The target was an FF domain-containing protein from Protostomia.

Target sequence: MFHSLLNETEITLTSTWKEVKKQIREDQRFNKYSSSDRKREKEFTEYMHEKFVNAKADFRELLRETKVITYKTKKVVEENEGHLDDIEKVLENDKRFLTLDCVPEERRKILISHIDELDQKGIPPPPTATAPSHRGLK

Starting minibinder, the first template: MEEEEEELSALEYILLREIEELEELMFEAERRGADNATIRRIFAYYLAYRRLYRRVRNARYFAASDEDDDQ

In silico complex, binder last:
């Protein structure tokens, strides 16, 4: 019920409890859930945490879908000033990127972590004729 | 208006196909052990096509809903 009220409220990743409470305190569902403002604020905090976790997960999914971020990307970034910024230019029109505009340093850390992960997994040239990855056939 | 929409729709499709081909080109270049400069060059073309694709998408959707941004 209270989550339903929050879902109907315009809430962003930077919204504060004070701001949101002003928007919703006249709604009957506000008092119906609990008479404790501390419990309502706790629920809001958990709601915001879940919202943030989901936004990061969506961004990681965007990175996995972005086929030009590969196991070689780390070395290209190391050798080409601005390549990391150009990768962000590829991503910048996707809402999953834009949703994290409030935390650009965290977003960039997630991108770097993804690149590091691919470098770690993307091992040296294949030793034999193994089945090629279907990653690029999507 | 309908003709323009069909042309933009076809252009959008063509650009998506070219973007996918550039993704495949990068994959194959990496498999063959192309140097990082070659990989960077393919990426630069990919970025340029992504930007062109975005402009086409904007032309399609902003032309359809340009002036009703407010309520």
């Amino acid at each position: 019920m209270f989550h339903s009220l929050l879902n109907e409220t315009e809430i962003t990743l930077t919204s504060t409890w004070k701001e949101v409470k002003k928007q919703i305190r006249e709604d009957q569902r506000f008092n119906k859930y609990s008479s404790s403002d501390r419990k309502r604020e706790k629920e809001f905090t958990e709601y915001m945490h879940e919202k943030f976790v989901n936004a990061k997960a969506d961004f990681r999914e965007l990175l996995r879908e972005t086929k030009v971020i590969t196991y070689k990307t780390k070395k290209v970034v190391e050798e080409n000033e601005g390549h990391l910024d150009d990768i962000e230019k590829v991503l910048e029109n996707d809402k999953r990127f834009l949703t994290l505009d409030c935390v650009p340093e965290e977003r960039r850390k997630i991108l770097i972590s993804h690149i590091d992960e691919l470098d770690q997994k993307g091992i040296p040239p294949p030793p034999t004729a193994t089945a090629p990855s279907h990653r690029g056939l999507k | 208006m309908e003709e323009e929409e069909e042309e933009l729709s076809a252009l959008e499709y063509i650009l998506l196909r070219e973007i996918e081909e550039l993704e495949e080109l990068m994959f194959e270049a990496e498999r063959r052990g192309a140097d990082n400069a070659t990989i960077r060059r393919i990426f630069a073309y990919y970025l340029a096509y992504r930007r062109l694709y975005r402009r086409v998408r904007n032309a399609r959707y902003f032309a359809a809903s340009d002036e009703d941004d407010d309520q």

Nothing was measured in a laboratory; all structures and outcomes were computer predictions.

## Variant 1: Asn36→Asp, Ile39→Arg

In the binder's second helix, Asn36 hydrogen-bonded to target Lys72 and Glu79, and both it and Ile39 rested against target Val76. With Asn36→Asp and Ile39→Arg installed, the binder was predicted to be far inferior. No reliable binding pose emerged. Aspartate may have repelled Glu79, while arginine brought charge to a nonpolar contact.

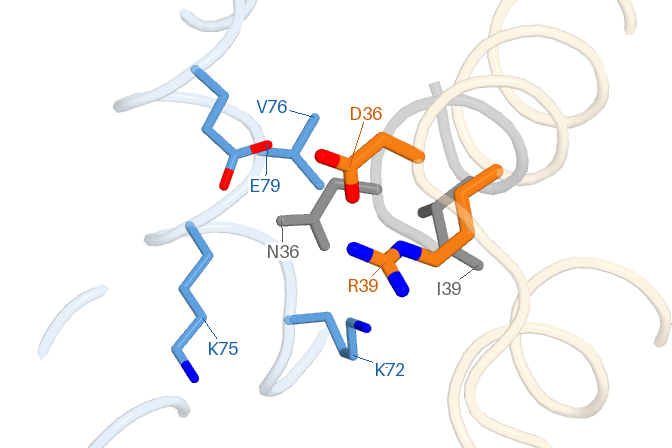
Asn36→Asp and Ile39→Arg overlaid on the template's pose, with old side chains gray, new ones orange, and target Lys72, Lys75, Val76 and Glu79 blue. Here and below, any dashes link polar atoms that lie close in one sampled model; some don't hold up in repeat predictions, and the text doesn't count them.

## Variant 2: Glu30→Val, Arg51→Lys

Glu30, in the binder's first helix, hydrogen-bonded to target Thr70 and touched Tyr71 and Lys72; second-helix Arg51 lay near target Lys89. Through Glu30→Val and Arg51→Lys, predicted affinity fell sharply. The binder shifted, and Lys51 made no lasting contact. Val30 still touched Tyr71 and Lys72, but lost the Thr70 bond, a plausible cost of its nonpolar side chain.

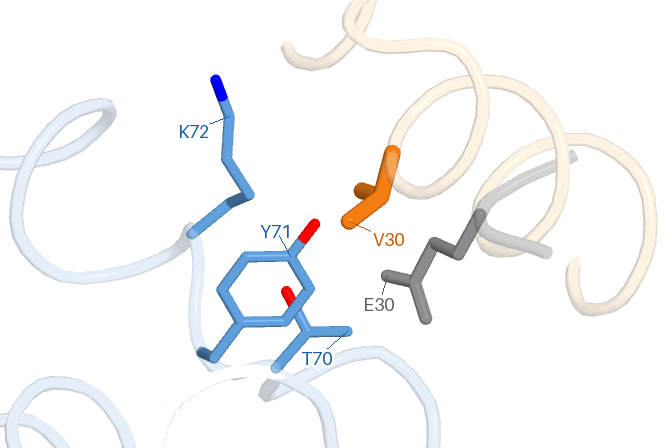
Glu30→Val beside target Thr70, Tyr71 and Lys72.

## Variant 3: Glu24→Arg, Arg40→Glu

First-helix Glu24 had no steady partner, whereas second-helix Arg40 formed a salt bridge with target Asp86, hydrogen-bonded to His83, and touched Val76 and Asn80. In the model, Glu24→Arg with Arg40→Glu appeared to leave binding far weaker. The binder's placement became uncertain. Reversing the charge at position 40 probably turned attraction to Asp86 into repulsion.

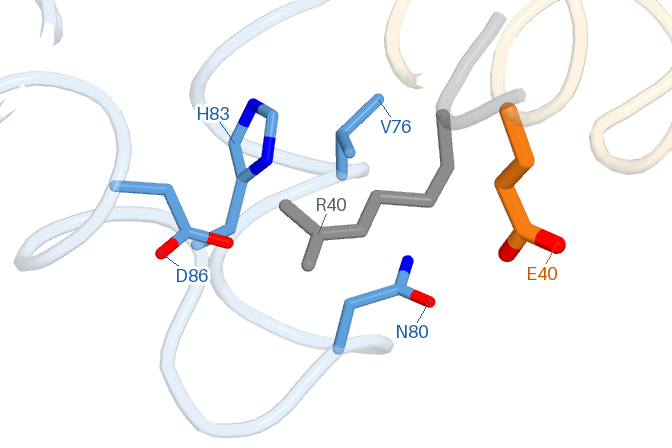
Arg40→Glu overlaid on the template's pose, near target Val76, Asn80, His83 and Asp86.

## Variant 4: Asn36→Gln, Leu47→Tyr

Along the binder's second helix, Asn36 bonded to target Lys72 and Glu79, and Leu47 nestled against target Asp86, Lys89 and Val90. With Asn36→Gln and Leu47→Tyr, affinity was estimated to be far below the template's. No dependable complex was found. Both replacements were larger, so either might have crowded its site.

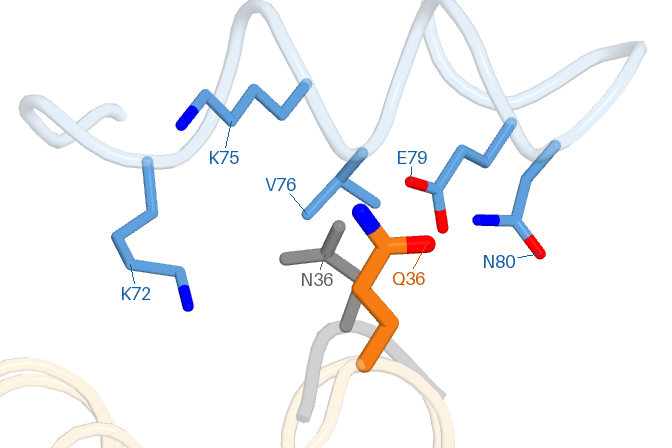
Asn36→Gln overlaid on the template's pose, near target Lys72, Val76 and Glu79.

## Variant 5: Glu30→Leu, Asn36→Gln

Binder Glu30 and Asn36 supplied hydrogen bonds to target Thr70, Lys72 and Glu79. Carrying Glu30→Leu and Asn36→Gln, the variant was expected to be a much poorer binder. Its contacts could not be assigned. Leucine's side chain cannot hydrogen-bond, and glutamine's extra length may have misplaced its amide.

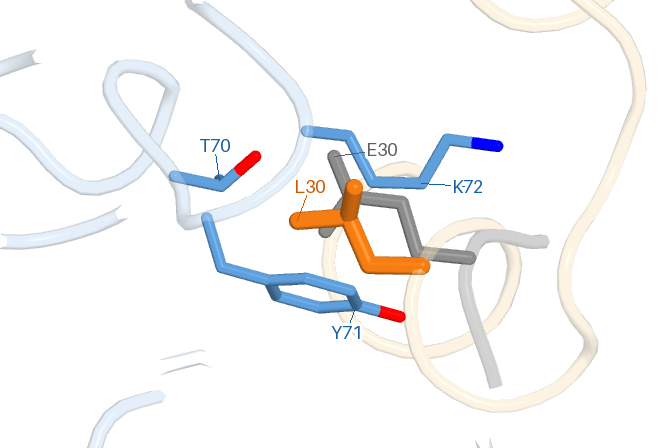
Glu30→Leu overlaid on the template's pose, beside target Thr70, Tyr71 and Lys72.

## Variant 6: Glu23→Lys, Tyr46→Lys

First-helix Glu23 leaned on target Lys67, and second-helix Tyr46 covered target Val68 and Val90. The binder was modified through Glu23→Lys and Tyr46→Lys, and its computed affinity dropped steeply. It found no convincing position. One lysine probably repelled Lys67, while the other removed an aromatic ring suited to the valines.

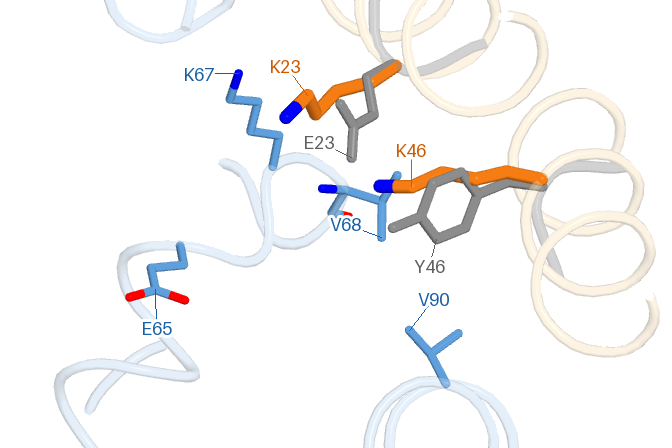
Tyr46→Lys and Glu23→Lys overlaid on the template's pose, near target Glu65, Lys67, Val68 and Val90.

## Variant 7: Phe43→Ala, Arg50→Ala

On the binder's second helix, Phe43 sat among target Val68, His83, Asp86, Ile87 and Val90, while Arg50 hydrogen-bonded to that last residue's backbone. As modelled, Phe43→Ala with Arg50→Ala left the design much worse at binding. The pose was unresolved. Alanine was probably too small to fill the largely hydrophobic site around the ring, although the loss of Arg50 could also have contributed.

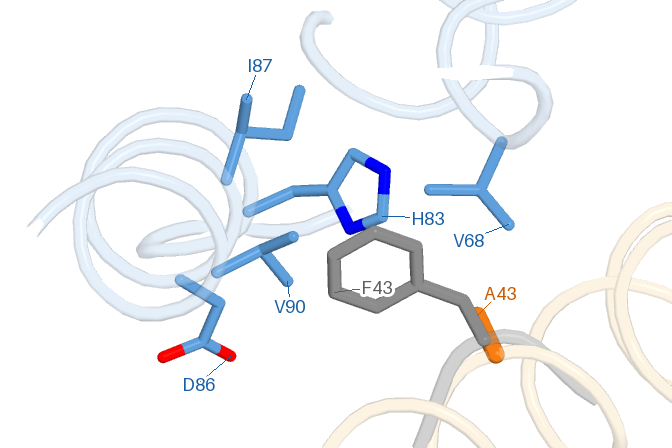
Phe43→Ala overlaid on the template's pose, among target Val68, His83, Ile87 and Val90.

## Variant 8: Ala44→Ile, Arg51→Lys

Second-helix Ala44 made no steady contact, and Arg51 sat near the similarly charged target Lys89. The affinity of the Ala44→Ile, Arg51→Lys variant was estimated to exceed the template's, and it became the new template. Ile44 only grazed target Asp86, Lys51 had no regular partner, and binder Arg54 lost its hydrogen bond to target Asn93. Reduced repulsion may have helped, but the contacts offered little explanation, and neither substitution was tested alone.

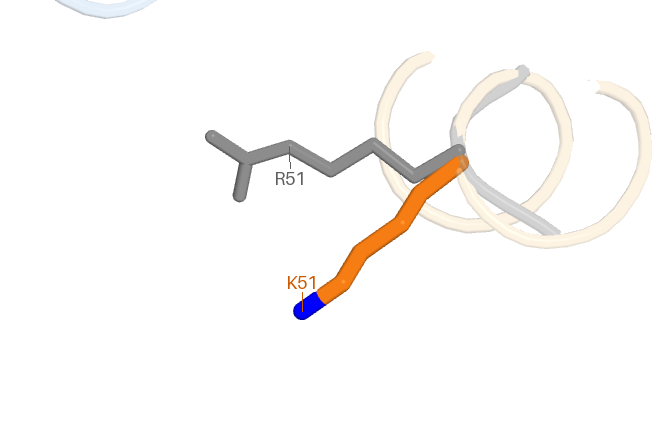
Arg51→Lys, with the earlier binder overlaid on the variant's pose and no target residue near enough to draw.

## Variant 9: Glu30→Phe, Arg40→His

In the new template, Glu30 still bonded to target Thr70, and Arg40 to target His83 and Asp86. With Glu30→Phe and Arg40→His installed, the binder was predicted to be greatly inferior. No trustworthy arrangement appeared. Histidine, shorter than arginine and mostly neutral, probably could not maintain the salt bridge, and phenylalanine offered Thr70 no polar group.

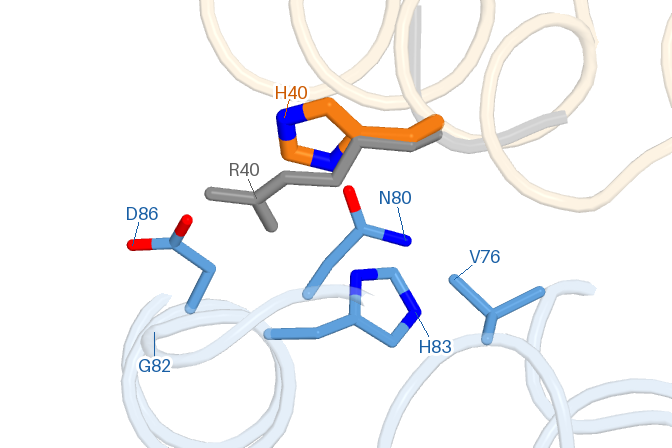
Arg40→His overlaid on the template's pose, near target Val76, Asn80, His83 and Asp86.

## Variant 10: Glu20→Arg, Arg40→Ala

First-helix Glu20 brushed target Ser133, His134 and Arg135, while binder Arg40 paired with target Asp86. Through Glu20→Arg and Arg40→Ala, modelled affinity fell a long way. The binder could not be placed reliably. Losing the salt bridge was a likely cause, though the new Arg20 might also have repelled Arg135.

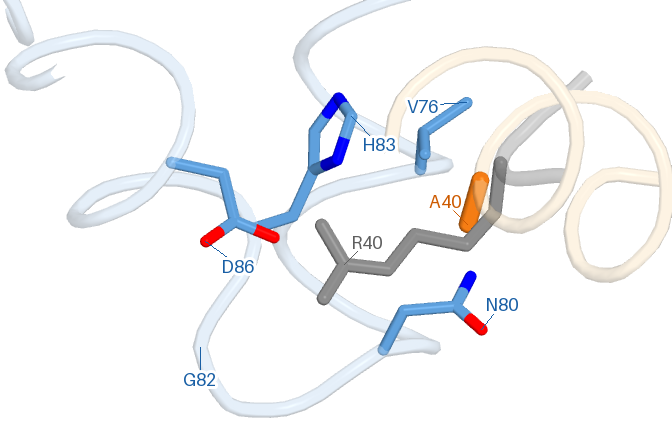
Arg40→Ala near target Val76, Asn80, His83 and Asp86.

## Variant 11: Glu20→His, Arg54→Leu

Binder Glu20 skimmed the target around His134, and second-helix Arg54 lay against target Asn93. In the model, Glu20→His with Arg54→Leu appeared to leave binding about the same, and the template was kept. The pose shifted: His20 made no lasting contact, Leu54 still touched Asn93, and binder Arg50 settled against target Val90. Neither original side chain seemed essential in this template.

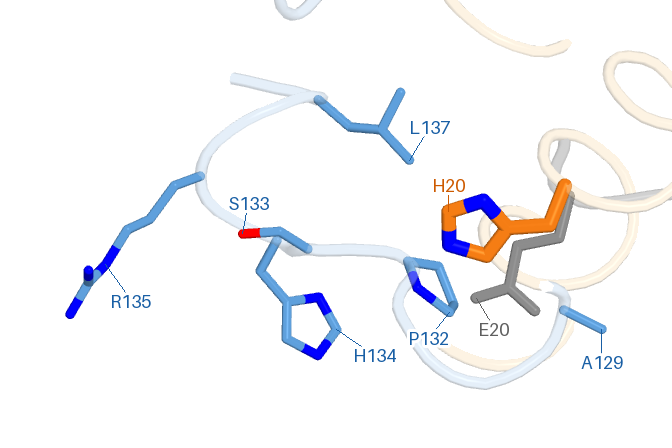
Glu20→His near target Ser133, His134 and Arg135.

## Variant 12: Glu30→Phe, Arg54→Gln

Binder Glu30 engaged target Thr70 and Lys72, and binder Arg54 touched target Asn93. Estimated affinity for the Glu30→Phe, Arg54→Gln variant was much lower than the template's. No clear binding mode remained. Since position 54 had just tolerated leucine, the likelier cause was a bulky ring replacing the hydrogen-bonding glutamate.

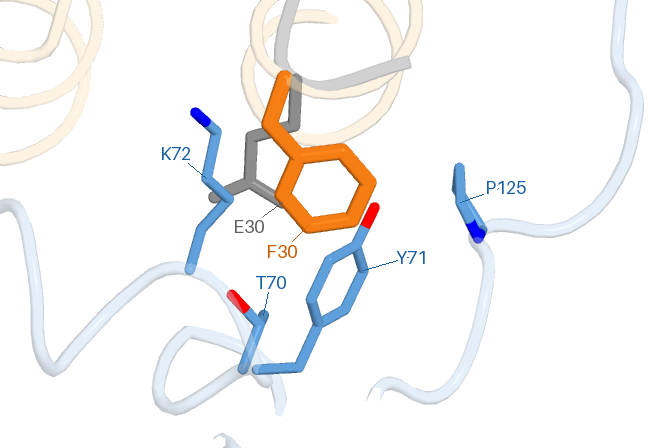
Glu30→Phe beside target Thr70, Tyr71, Lys72 and Pro125.

## Variant 13: Glu20→Leu, Leu47→Arg

Binder Glu20 made only glancing contact around target His134, whereas Leu47 pressed against target Asp86, Lys89 and Val90. With Glu20→Leu and Leu47→Arg in place, a far weaker binder was expected. Its position was ill-defined. Arginine may have spoiled the nonpolar fit with Val90 while bringing positive charge close to Lys89.

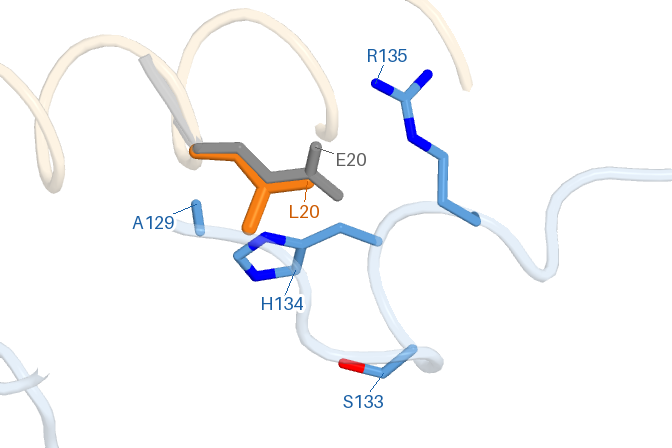
Glu20→Leu overlaid on the template's pose, near target Ser133, His134 and Arg135.

## Variant 14: Asn36→Ser, Arg50→Ile

Binder Asn36 touched target Lys75 and Val76 and hydrogen-bonded to Glu79; binder Arg50 bonded to the backbone of target Val90. Through Asn36→Ser and Arg50→Ile, predicted affinity rose, and this variant became the template.

Ser36 kept those contacts and added a hydrogen bond to target Asn80, suggesting that a small hydroxyl-bearing side chain suited the site. Ile50 had no steady partner, but binder Arg54 now bonded to the backbones of target Lys89 and Val90, perhaps taking over from Arg50. Binder Lys51 also approached the like-charged Lys89. Either substitution, or both, could have produced the gain.

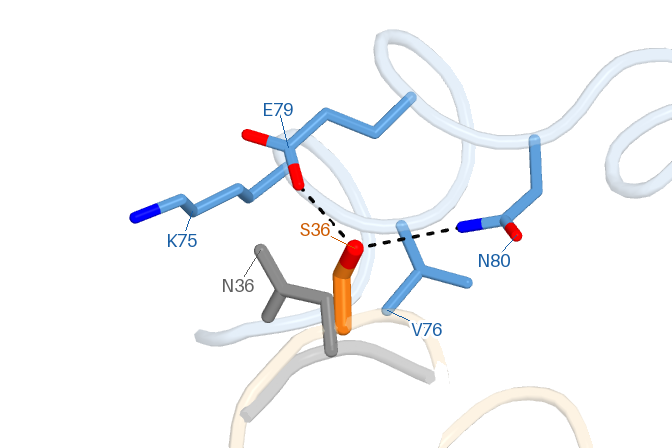
Asn36→Ser beside target Lys75, Val76, Glu79 and Asn80.

## Variant 15: Ser36→Gly, Phe43→His

Binder Ser36 bonded to target Glu79 and Asn80, and Phe43 occupied the site around target Val68, Ile87 and Val90. As modelled, Ser36→Gly with Phe43→His made binding far worse. The binder adopted a different pose, with the Gly36 backbone bonded to target Gln120 and His43 to target Glu117. Removing the hydroxyl and making the ring polar probably undermined the original interface.

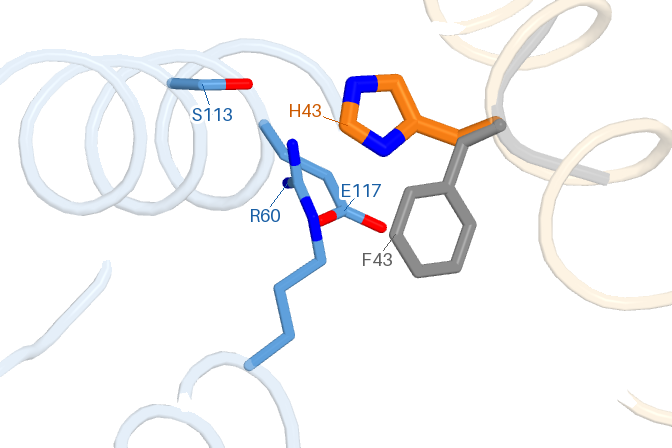
Phe43→His, with the earlier binder overlaid on the variant's pose, near target Arg60, Ser113 and Glu117.

## Variant 16: Phe43→Met, Arg54→Pro

Binder Phe43 filled its hydrophobic site, while Arg54 held the target backbone at Lys89 and Val90. With Phe43→Met and Arg54→Pro, affinity was estimated to be far below the template's. No credible pose resulted. Flexible methionine may have fitted less well than a flat ring, and proline, unable to donate arginine's hydrogen bonds, could also have distorted the helix.

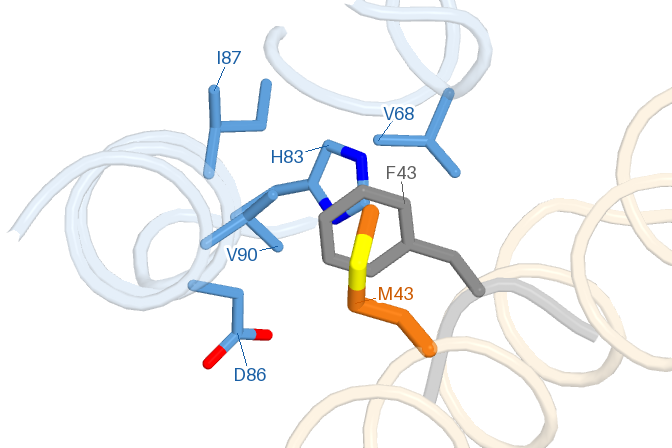
Phe43→Met among target Val68, His83, Asp86, Ile87 and Val90.

## The resulting design

Variant 14 was the best overall. It carried Asn36→Ser, Ala44→Ile, Arg50→Ile and Arg51→Lys, and was predicted to bind far better than the starting design, with a confidently modelled interface.

Final sequence: MEEEEEELSALEYILLREIEELEELMFEAERRGADSATIRRIFIYYLAYIKLYRRVRNARYFAASDEDDDQ

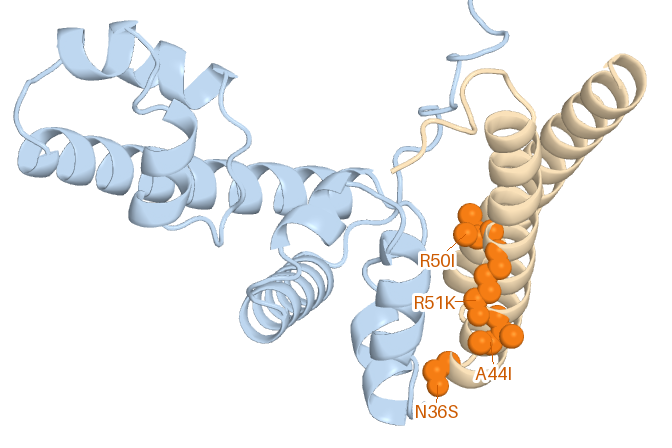
The whole final complex, with the target pale blue, the binder pale orange, and side chains that differ from the start as orange spheres.

## What the predictions favored

Because substitutions came in pairs, preferences at single positions remained inferences. The predictions favored a hydrophobic center on the binder's second helix: Phe43, flanked by Tyr46 and Leu47, covering target Val68, Ile87 and Val90. Binder Met26 and Ile39 added nonpolar contact with target Val68 and Val76, while binder Glu23 and Phe27 lay against target Lys67.

Around that center, they favored specific polar partners: glutamate at 30 for target Thr70, arginine at 40 for target His83 and Asp86, and a small, neutral hydrogen-bonding residue at 36, serine in the best design, for target Glu79 and Asn80. Every template also reached the backbone of target Val90 with an arginine, from position 50 or 54. Positions 20, 44 and 51 allowed some change.

The changes to avoid were those that accompanied large predicted losses: hydrophobic residues at 30; aspartate, glutamine or glycine at 36; any tested replacement of Arg40 or Phe43; positive charge at 23, 39, 46 or 47; tyrosine at 47; and proline at 54.